# A nanobody against the UPF0235 protein SAMN02745702_02688

## The starting design and how it sits

The starting design is a nanobody (VHH) modelled against SAMN02745702_02688, a UPF0235 protein from Desulfovibrionaceae. The sequence used may be only one domain of the protein.

Target: MPLPEYAKQHDSEHWTLDVWVQPGAKKSQVEGLHDGCLKIRLMAPAVENKANKALVAFIAKELSLKKNKVQIFRGEKNRRKTVMVEAGAEPSWPV

Starting nanobody: EVQLVESGGGLVQAGGSLRLSCVASGIISYDDALAWYRQPPGNERDWVATIKGESTIYADSVKGRFTVSRDNAKNTLYLQMNSLEPEDTATYYCWDYEREIWGQGTLVTVSS

Computed backbone of the complex, before any changes:
């Protein structure tokens, strides 16, 4: 299956995701695509370290990964972020 | 404007070692994610390794042979390449994830 626009495979165990994050939601959820990024609403305050921690936990859960396999590489202070994931097999992409 | 400048490339025999450097012209933060990529002749640019804080992560093809590190006082990213193989022949680039900038590249040629 082709990778979604927001995902790129680097090798058999490594992928990056481009995400667009909107904090301050009542419930964390995937909301489709925004400008080629996976749009995620987060139930977290718009405070950098709390929103980023919530994002890592959310992505880990969505992809059935441990949190230490998910790391923000770009945009810790921005809505548009790049997240690296390490997985033993291709993740199940939410959209 | 921050610029990245790679150096340390050259011709090396298979089994040999090289150390690449990437010097940033501006201040890079300890928590900034910095990466090495490489572009083999006639191919696309492939991810090699990333460092962010104390975290390092490697592509499967280089794990155990390459080590990424950084010296924050010198704004410098390093790639120690050991046990080099002809398949490692490429132009090596550093990448700053946050600023989305590439260096100019440094050529590594590994002869059999």
């Amino acid at each position: 299956m082709p990778l979604p626009e927001y995902a790129k495979q680097h090798d058999s165990e490594h992928w990056t995701l481009d995400v667009w994050v909107q904090p301050g939601a009542k419930k964390s959820q995937v909301e489709g695509l925004h400008d080629g990024c996976l749009k995620i609403r987060l139930m977290a305050p718009a405070v950098e370290n709390k929103a980023n921690k919530a994002l890592v936990a959310f992505i880990a859960k969505e992809l059935s990964l441990k949190k230490n396999k998910v790391q923000i590489f770009r945009g810790e202070k921005n809505r548009r972020k790049t997240v690296m994931v390490e997985a033993g097999a291709e993740p199940s992409w939410p959209v | 404007e921050v610029q990245l400048v790679e150096s340390g490339g050259g011709l090396v025999q298979a089994g040999g070692s090289l150390r690449l450097s990437c010097v940033a012209s501006g201040i890079i933060s300890y928590d900034d994610a910095l990466a090495w990529y490489r572009q083999p002749p006639g191919n696309e640019r492939d991810w090699v390794a990333t460092i962010k804080g104390e975290s390092t992560i490697y592509a499967d093809s280089v794990k155990g042979r390459f080590t990424v590190s950084r010296d924050n006082a010198k704004n410098t990213l390093y790639l120690q390449m050991n046990s080099l193989e002809p398949e490692d022949t490429a132009t090596y680039y550093c990448w700053d994830y946050e600023r989305e900038i590439w260096g100019q590249g440094t050529l590594v040629t590994v002869s059999s």

Structures and outcomes here are all computed, with each verdict coming from a prediction model's score for the interface and none from an experiment. Residues are numbered sequentially along each chain, not by an antibody scheme.

The nanobody sits on a face made mostly of strands. Its Ala33 (CDR1), Thr50 and Lys52 (CDR2) and Tyr97 (CDR3) gather around the target's Phe73. Lys52 also lies against target Ile72 and forms a salt bridge with Glu76, while binder Ser55 hydrogen-bonds to target Gln71. In CDR3, Glu98 hydrogen-bonds to the backbone of target Gly75, and Glu100 pairs with target Arg74 and Arg80.

The framework takes part too. Binder Trp47 rests on the target's His10, His14 and Met84, with Ile57 of CDR2 also against His14. Binder Asp60 hydrogen-bonds to target Ser12 and, through the backbone, to Asp11, while sitting near the like charges of Asp11 and Glu13.

Each step makes one mutation in the nanobody and compares the result with the reference, meaning the best design so far.

## CDR1 and the contact with Gln71

Step 1 is Tyr30Asp, in CDR1, where the tyrosine has no stable contact with the target. The variant is about level with the reference by the score, and it is not carried forward. The aspartate finds no partner either. Binder Lys52 trades its packing against target Ile72 for a hydrogen bond to that residue's backbone. Position 30 appears to lie outside the interface, which would explain why such a different side chain matters so little.

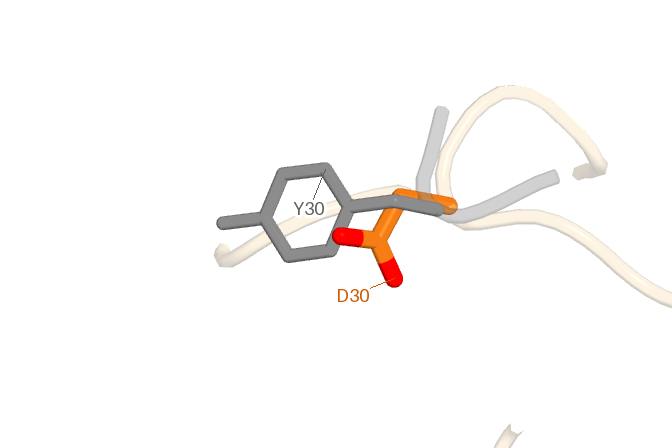
Tyr30Asp, with the old side chain in gray and the new one in orange; target residues, blue in these close-ups, are too distant to be drawn here. Dashes in these pictures mark polar contacts in a single prediction; a bond that most other predictions lack is treated as absent in the text.

Step 2, Ser55Thr, adds a methyl group to the CDR2 serine that hydrogen-bonds to target Gln71. It is predicted to weaken binding, so the serine stays. The threonine only grazes Gln71, and binder Lys52 loses its packing against target Ile72. The branched side chain probably cannot place its hydroxyl where serine does.

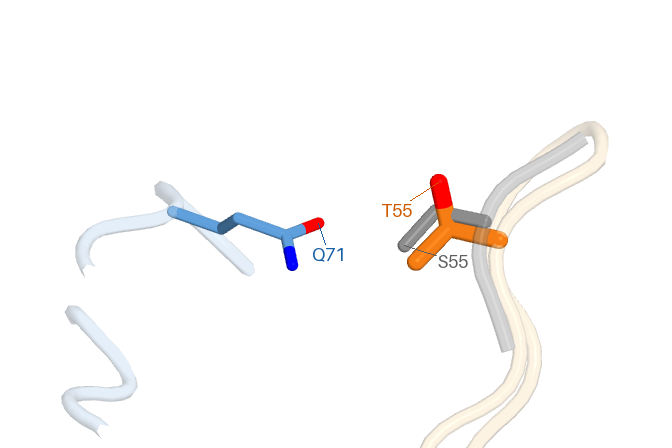
Ser55Thr beside the target's Gln71.

Step 3 returns to CDR1 with Asp31Asn, at a residue that makes no lasting target contact. This variant is superior by the score and becomes the reference. Asn31 just brushes target Glu76, and binder Lys52 gains a hydrogen bond to the backbone of target Ile72. That bond also appears in step 1 without benefit, so it is an incomplete explanation at best. Removing a negative charge near Glu76 may relieve some repulsion.

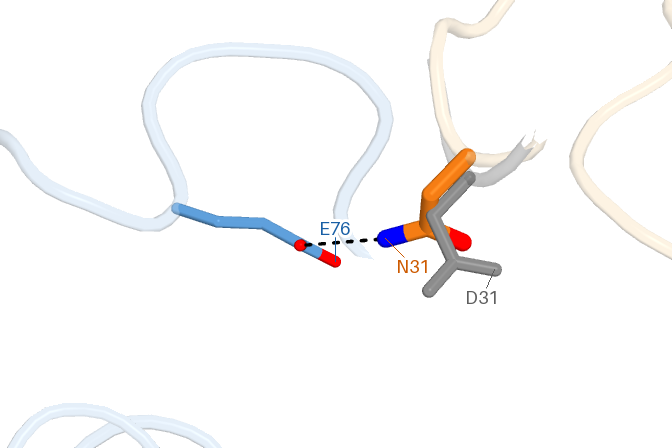
Asp31Asn with the target's Glu76.

## Along the strand from Gln71 to Arg74

In step 4, Thr50Phe puts an aromatic ring in place of the CDR2 threonine that rests on target Phe73. Predicted binding weakens sharply, and the mutation is dropped. The model no longer places the nanobody with confidence, so there are no new contacts to read. Two phenyl rings can stack well, but the space beside Phe73 is probably too small for a second one.

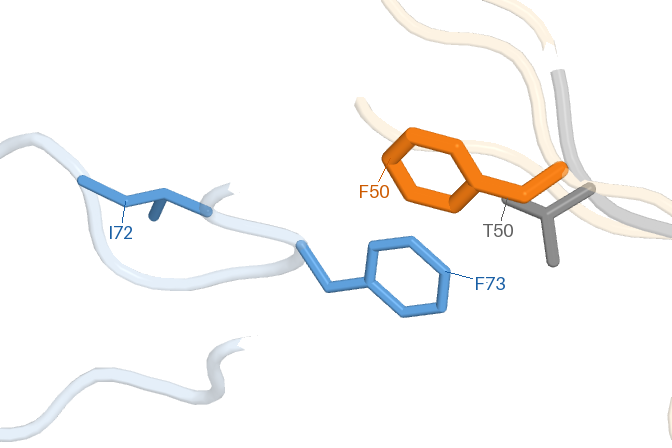
Thr50Phe near the target's Ile72 and Phe73.

Step 5, Glu100Arg, reverses the charge of the CDR3 residue that lies against target Arg74 and forms salt bridges with Arg74 and Arg80. The result is far inferior by the score, and the reference stands. No reliable pose emerges. The likely cause is that two attractions give way to a positive charge facing two others.

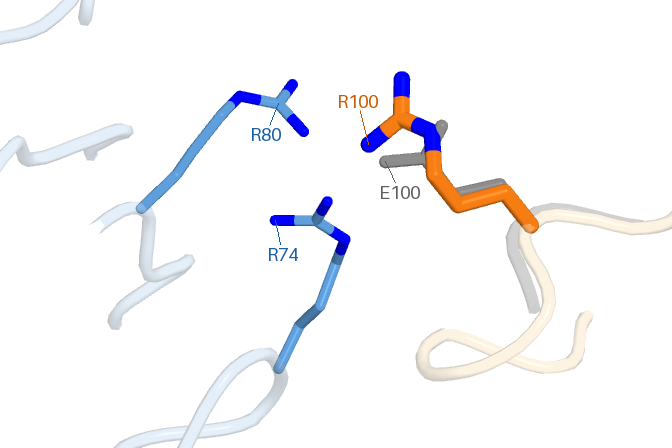
Glu100Arg laid onto the reference pose, with the target's Arg74 and Arg80.

Step 6 is Ser55Asp, again at the binder's hydrogen-bond partner for target Gln71. It is predicted to weaken binding greatly and is set aside. The placement of the nanobody becomes uncertain. Aspartate can accept a hydrogen bond from glutamine, but it is larger than serine, charged and unable to donate one. Together with the threonine result, this suggests a site fitted to a small, unbranched hydroxyl side chain.

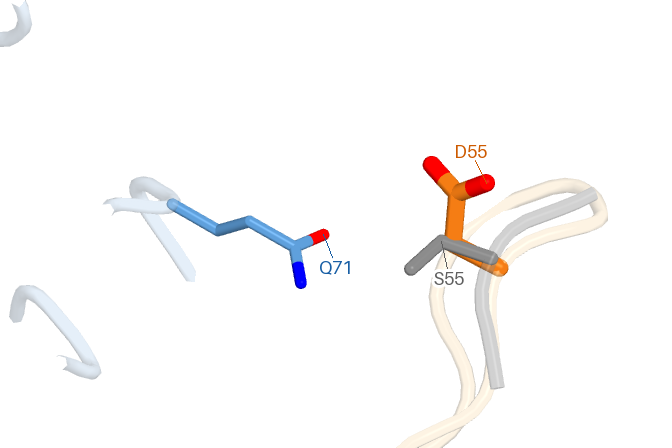
Ser55Asp laid onto the reference pose, with the target's Gln71.

Step 7, Ala33Leu, enlarges the CDR1 side chain that touches target Phe73. By the score the variant is much inferior, so alanine is retained. The model cannot settle on a complex. Leucine is a good chemical match for a phenyl ring, so size is the more plausible problem: the alanine's methyl group may already fill the available room.

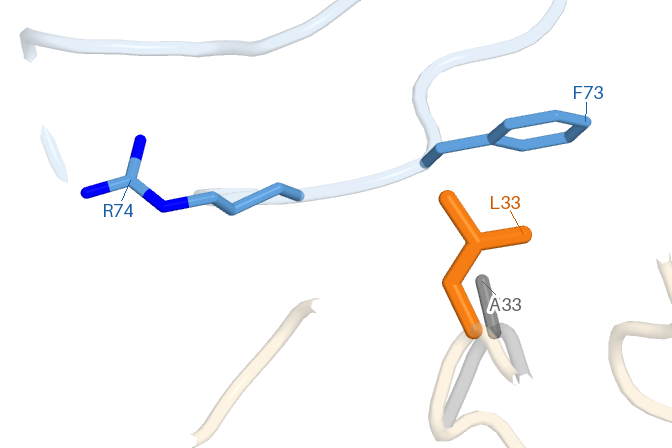
Ala33Leu laid onto the reference pose, with the target's Phe73 and Arg74.

Step 8 tries Thr50His, a smaller and more polar ring in place of the threonine against target Phe73. A large loss of binding is predicted, and Thr50 remains. Once more the pose is unreliable. Since phenylalanine and histidine differ in polarity yet fare alike, their shared bulk is the likeliest reason.

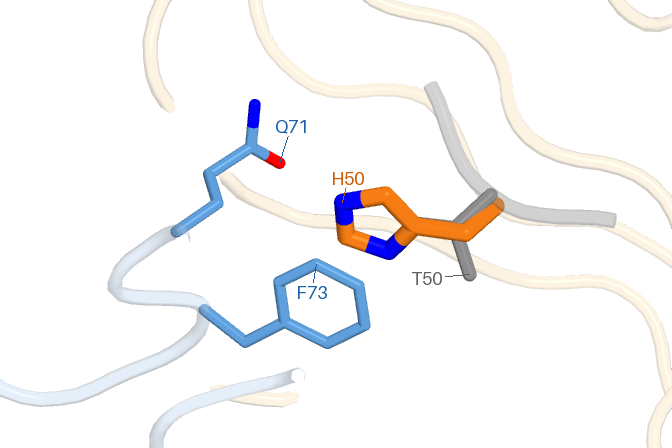
Thr50His near the target's Gln71 and Phe73.

## CDR2 toward His14 and Glu76

Step 9 is Tyr58His, at a CDR2 residue that makes only glancing contact with target His14. Predicted binding is essentially unchanged, and the reference keeps its tyrosine. The histidine skims His14 in much the same way, so this position seems to be peripheral.

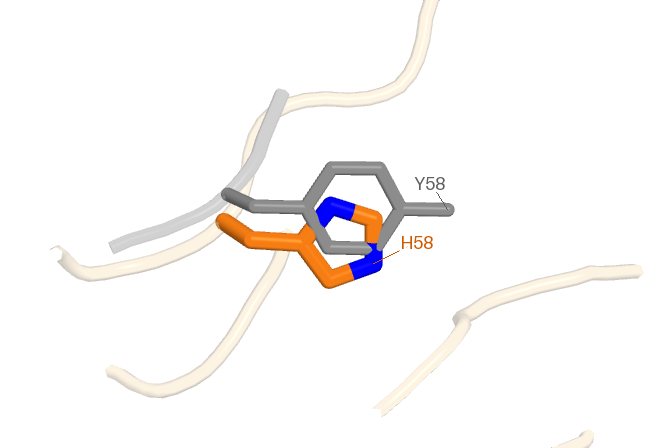
Tyr58His, with no target residue near enough to be drawn.

Step 10, Lys52Arg, keeps the positive charge of the CDR2 residue that hydrogen-bonds to the backbone of target Ile72 and pairs with Glu76. The variant proves far inferior by the score and is discarded. Arginine makes both of the same interactions, so the contacts do not explain the loss. Its broad guanidinium group may fit less comfortably than lysine's compact amine, but that is conjecture.

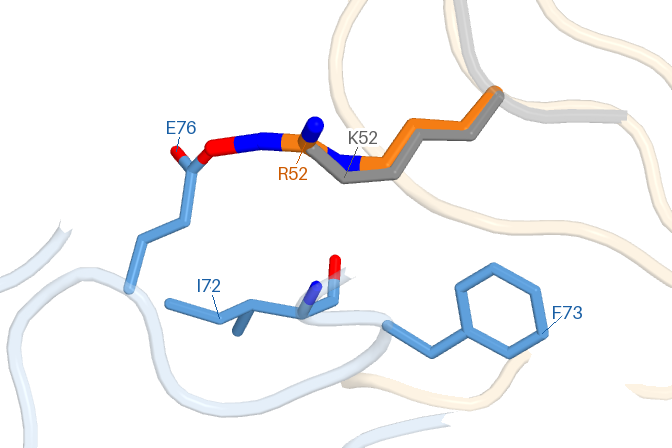
Lys52Arg with the target's Ile72, Phe73 and Glu76.

Step 11, Lys52Asn, replaces the same partner of target Ile72 and Glu76 with a short, neutral amide. This is predicted to weaken binding, though less than arginine does, and lysine stays. Asn52 keeps the bond to the Ile72 backbone, adds one to target Gln71 and lies against Phe73, but it has no salt bridge to Glu76. The new contacts apparently do not repay that loss. Charge cannot be the whole story, given the arginine result, so lysine's shape probably matters too.

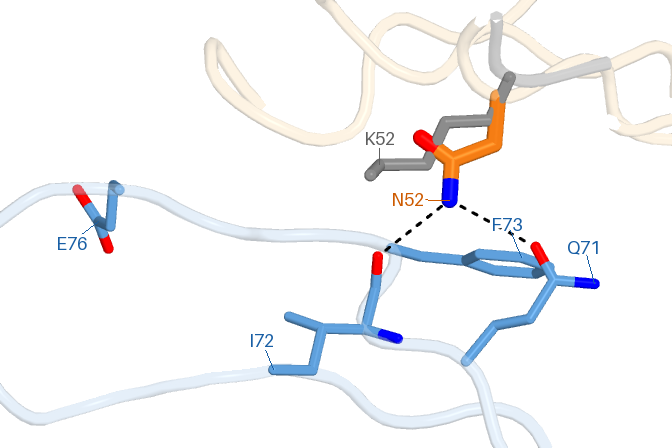
Lys52Asn among the target's Gln71, Ile72, Phe73 and Glu76.

## CDR3 over Phe73, Arg74 and Gly75

Step 12, Glu100Ser, shortens and neutralizes the binder residue paired with target Arg74 and Arg80. The variant is inferior by the score and is not kept. Serine hydrogen-bonds to Arg74, but the salt bridges and packing are gone, and binder Lys52 loses its bond to the backbone of target Ile72. A neutral hydroxyl seems to be only a partial substitute for a carboxylate.

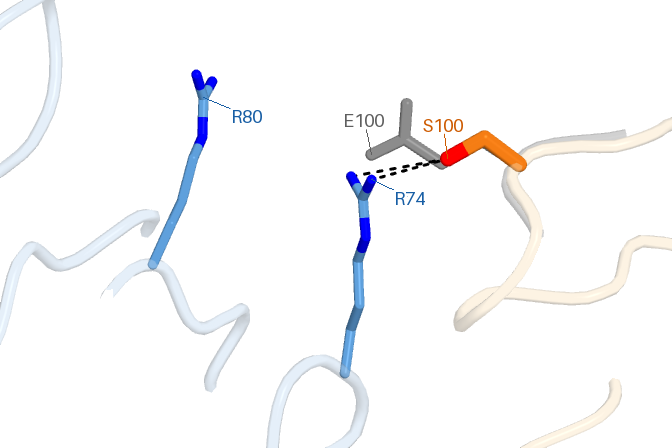
Glu100Ser facing the target's Arg74 and Arg80.

Step 13 is Tyr97Arg, at the CDR3 aromatic residue that rests on target Phe73. The model predicts much weaker binding, leaving the reference unchanged. It finds no convincing pose. The mutation removes ring-to-ring packing and brings a positive charge near target Arg74, and either could be responsible.

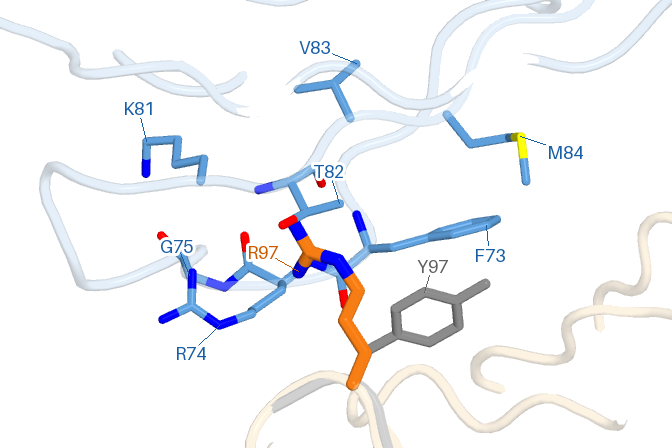
Tyr97Arg laid onto the reference pose, with target residues including Phe73, Arg74, Thr82 and Met84.

Step 14, Tyr97Trp, offers target Phe73 a larger ring system in place of the same tyrosine. It is predicted to strengthen binding, and the variant, which also carries Asn31, becomes the reference. Trp97 keeps the Phe73 contact and extends to target Thr16 and Thr82. The indole probably covers strand surface that tyrosine leaves open. Unlike positions 33 and 50, this side of Phe73 appears to have room to spare.

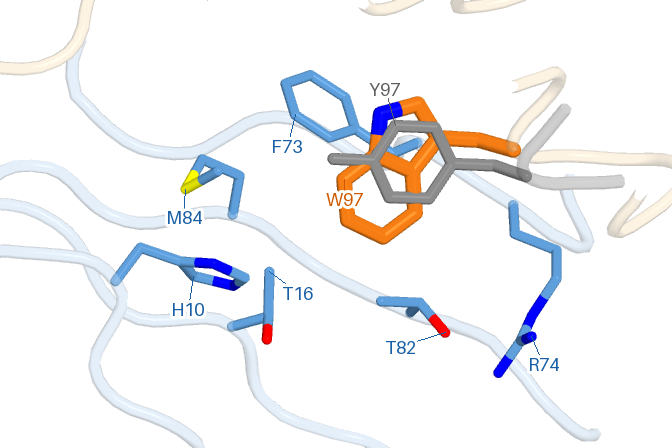
Tyr97Trp with target residues including Thr16, Phe73 and Thr82.

Step 15, Glu100Gly, removes a side chain that in the current reference lies against target Arg74 and forms a salt bridge with that arginine alone. The variant is inferior by a wide margin on the score, so glutamate stays. No dependable pose remains. Glycine offers Arg74 neither a charge nor serine's hydroxyl, and it may also loosen CDR3.

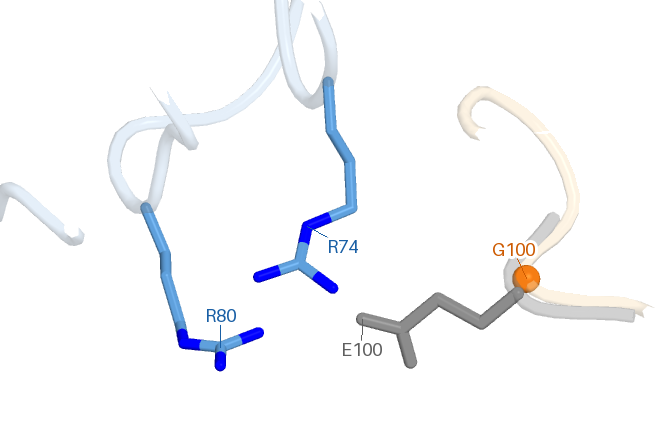
Glu100Gly laid onto the reference pose, with the target's Arg74 and Arg80.

Step 16, Glu98Asp, takes one methylene from the CDR3 residue that hydrogen-bonds to the backbone of target Gly75. Binding is predicted to weaken, and the mutation is not adopted. Asp98 keeps the hydrogen bond and now lies against target Arg74, but binder Trp97 loses touch with target Thr16. Holding the same bond with a shorter side chain may pull the loop enough to unseat part of the tryptophan.

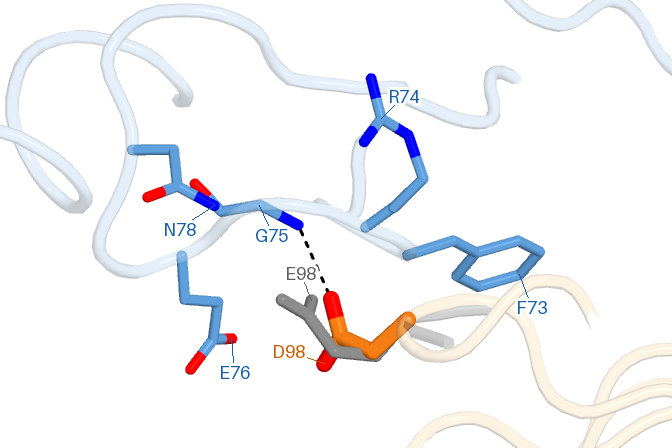
Glu98Asp with target residues including Arg74, Gly75 and Glu76.

## The complex as a whole

The best design is the one from step 14, carrying Asp31Asn and Tyr97Trp. It is far superior to the starting design by the score, and its interface is predicted with confidence.

Final nanobody: EVQLVESGGGLVQAGGSLRLSCVASGIISYNDALAWYRQPPGNERDWVATIKGESTIYADSVKGRFTVSRDNAKNTLYLQMNSLEPEDTATYYCWDWEREIWGQGTLVTVSS

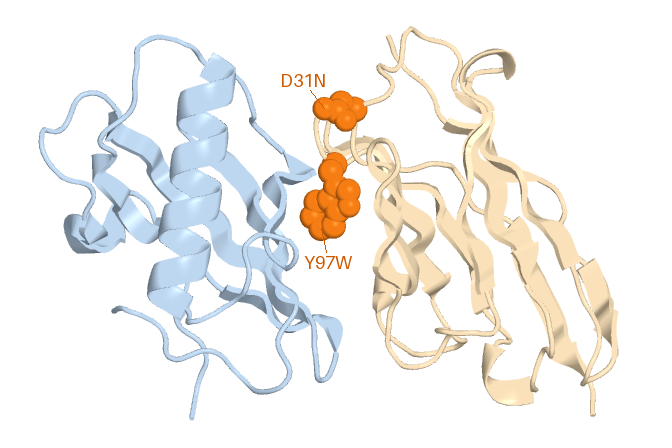
The final complex, with the target in pale blue, the nanobody in pale orange and the side chains that differ from the start as orange spheres.

## What this target wants from a binder

The predictions favor an interface centered on target Phe73, with small side chains at binder positions 33 and 50 and a large aromatic at 97. Alanine and threonine suit the first two, where every larger replacement tried is strongly disfavored. Tryptophan is the best residue tried at 97, reaching target Thr16 and Thr82 as well.

Around this center, the model prefers polar residues of particular charge and length. These are binder Lys52 for target Glu76 and the Ile72 backbone, Ser55 for Gln71, Glu98 for the Gly75 backbone and Glu100 for Arg74. Near target Glu76, neutral asparagine is favored over aspartate at binder position 31.

Binder positions 30 and 58 each tolerate the one substitution tried. Binder Trp47, Ile57 and Asp60 together contact the target's His10 to His14 stretch and Met84, but they are never mutated, so their preferences are unknown.

The predictions argue against added bulk at 33 and 50, arginine at 97, and loss or reversal of the negative charge at 100. They also warn against assuming that similar residues are interchangeable, since Ser55Thr, Lys52Arg and Glu98Asp are all predicted to weaken binding.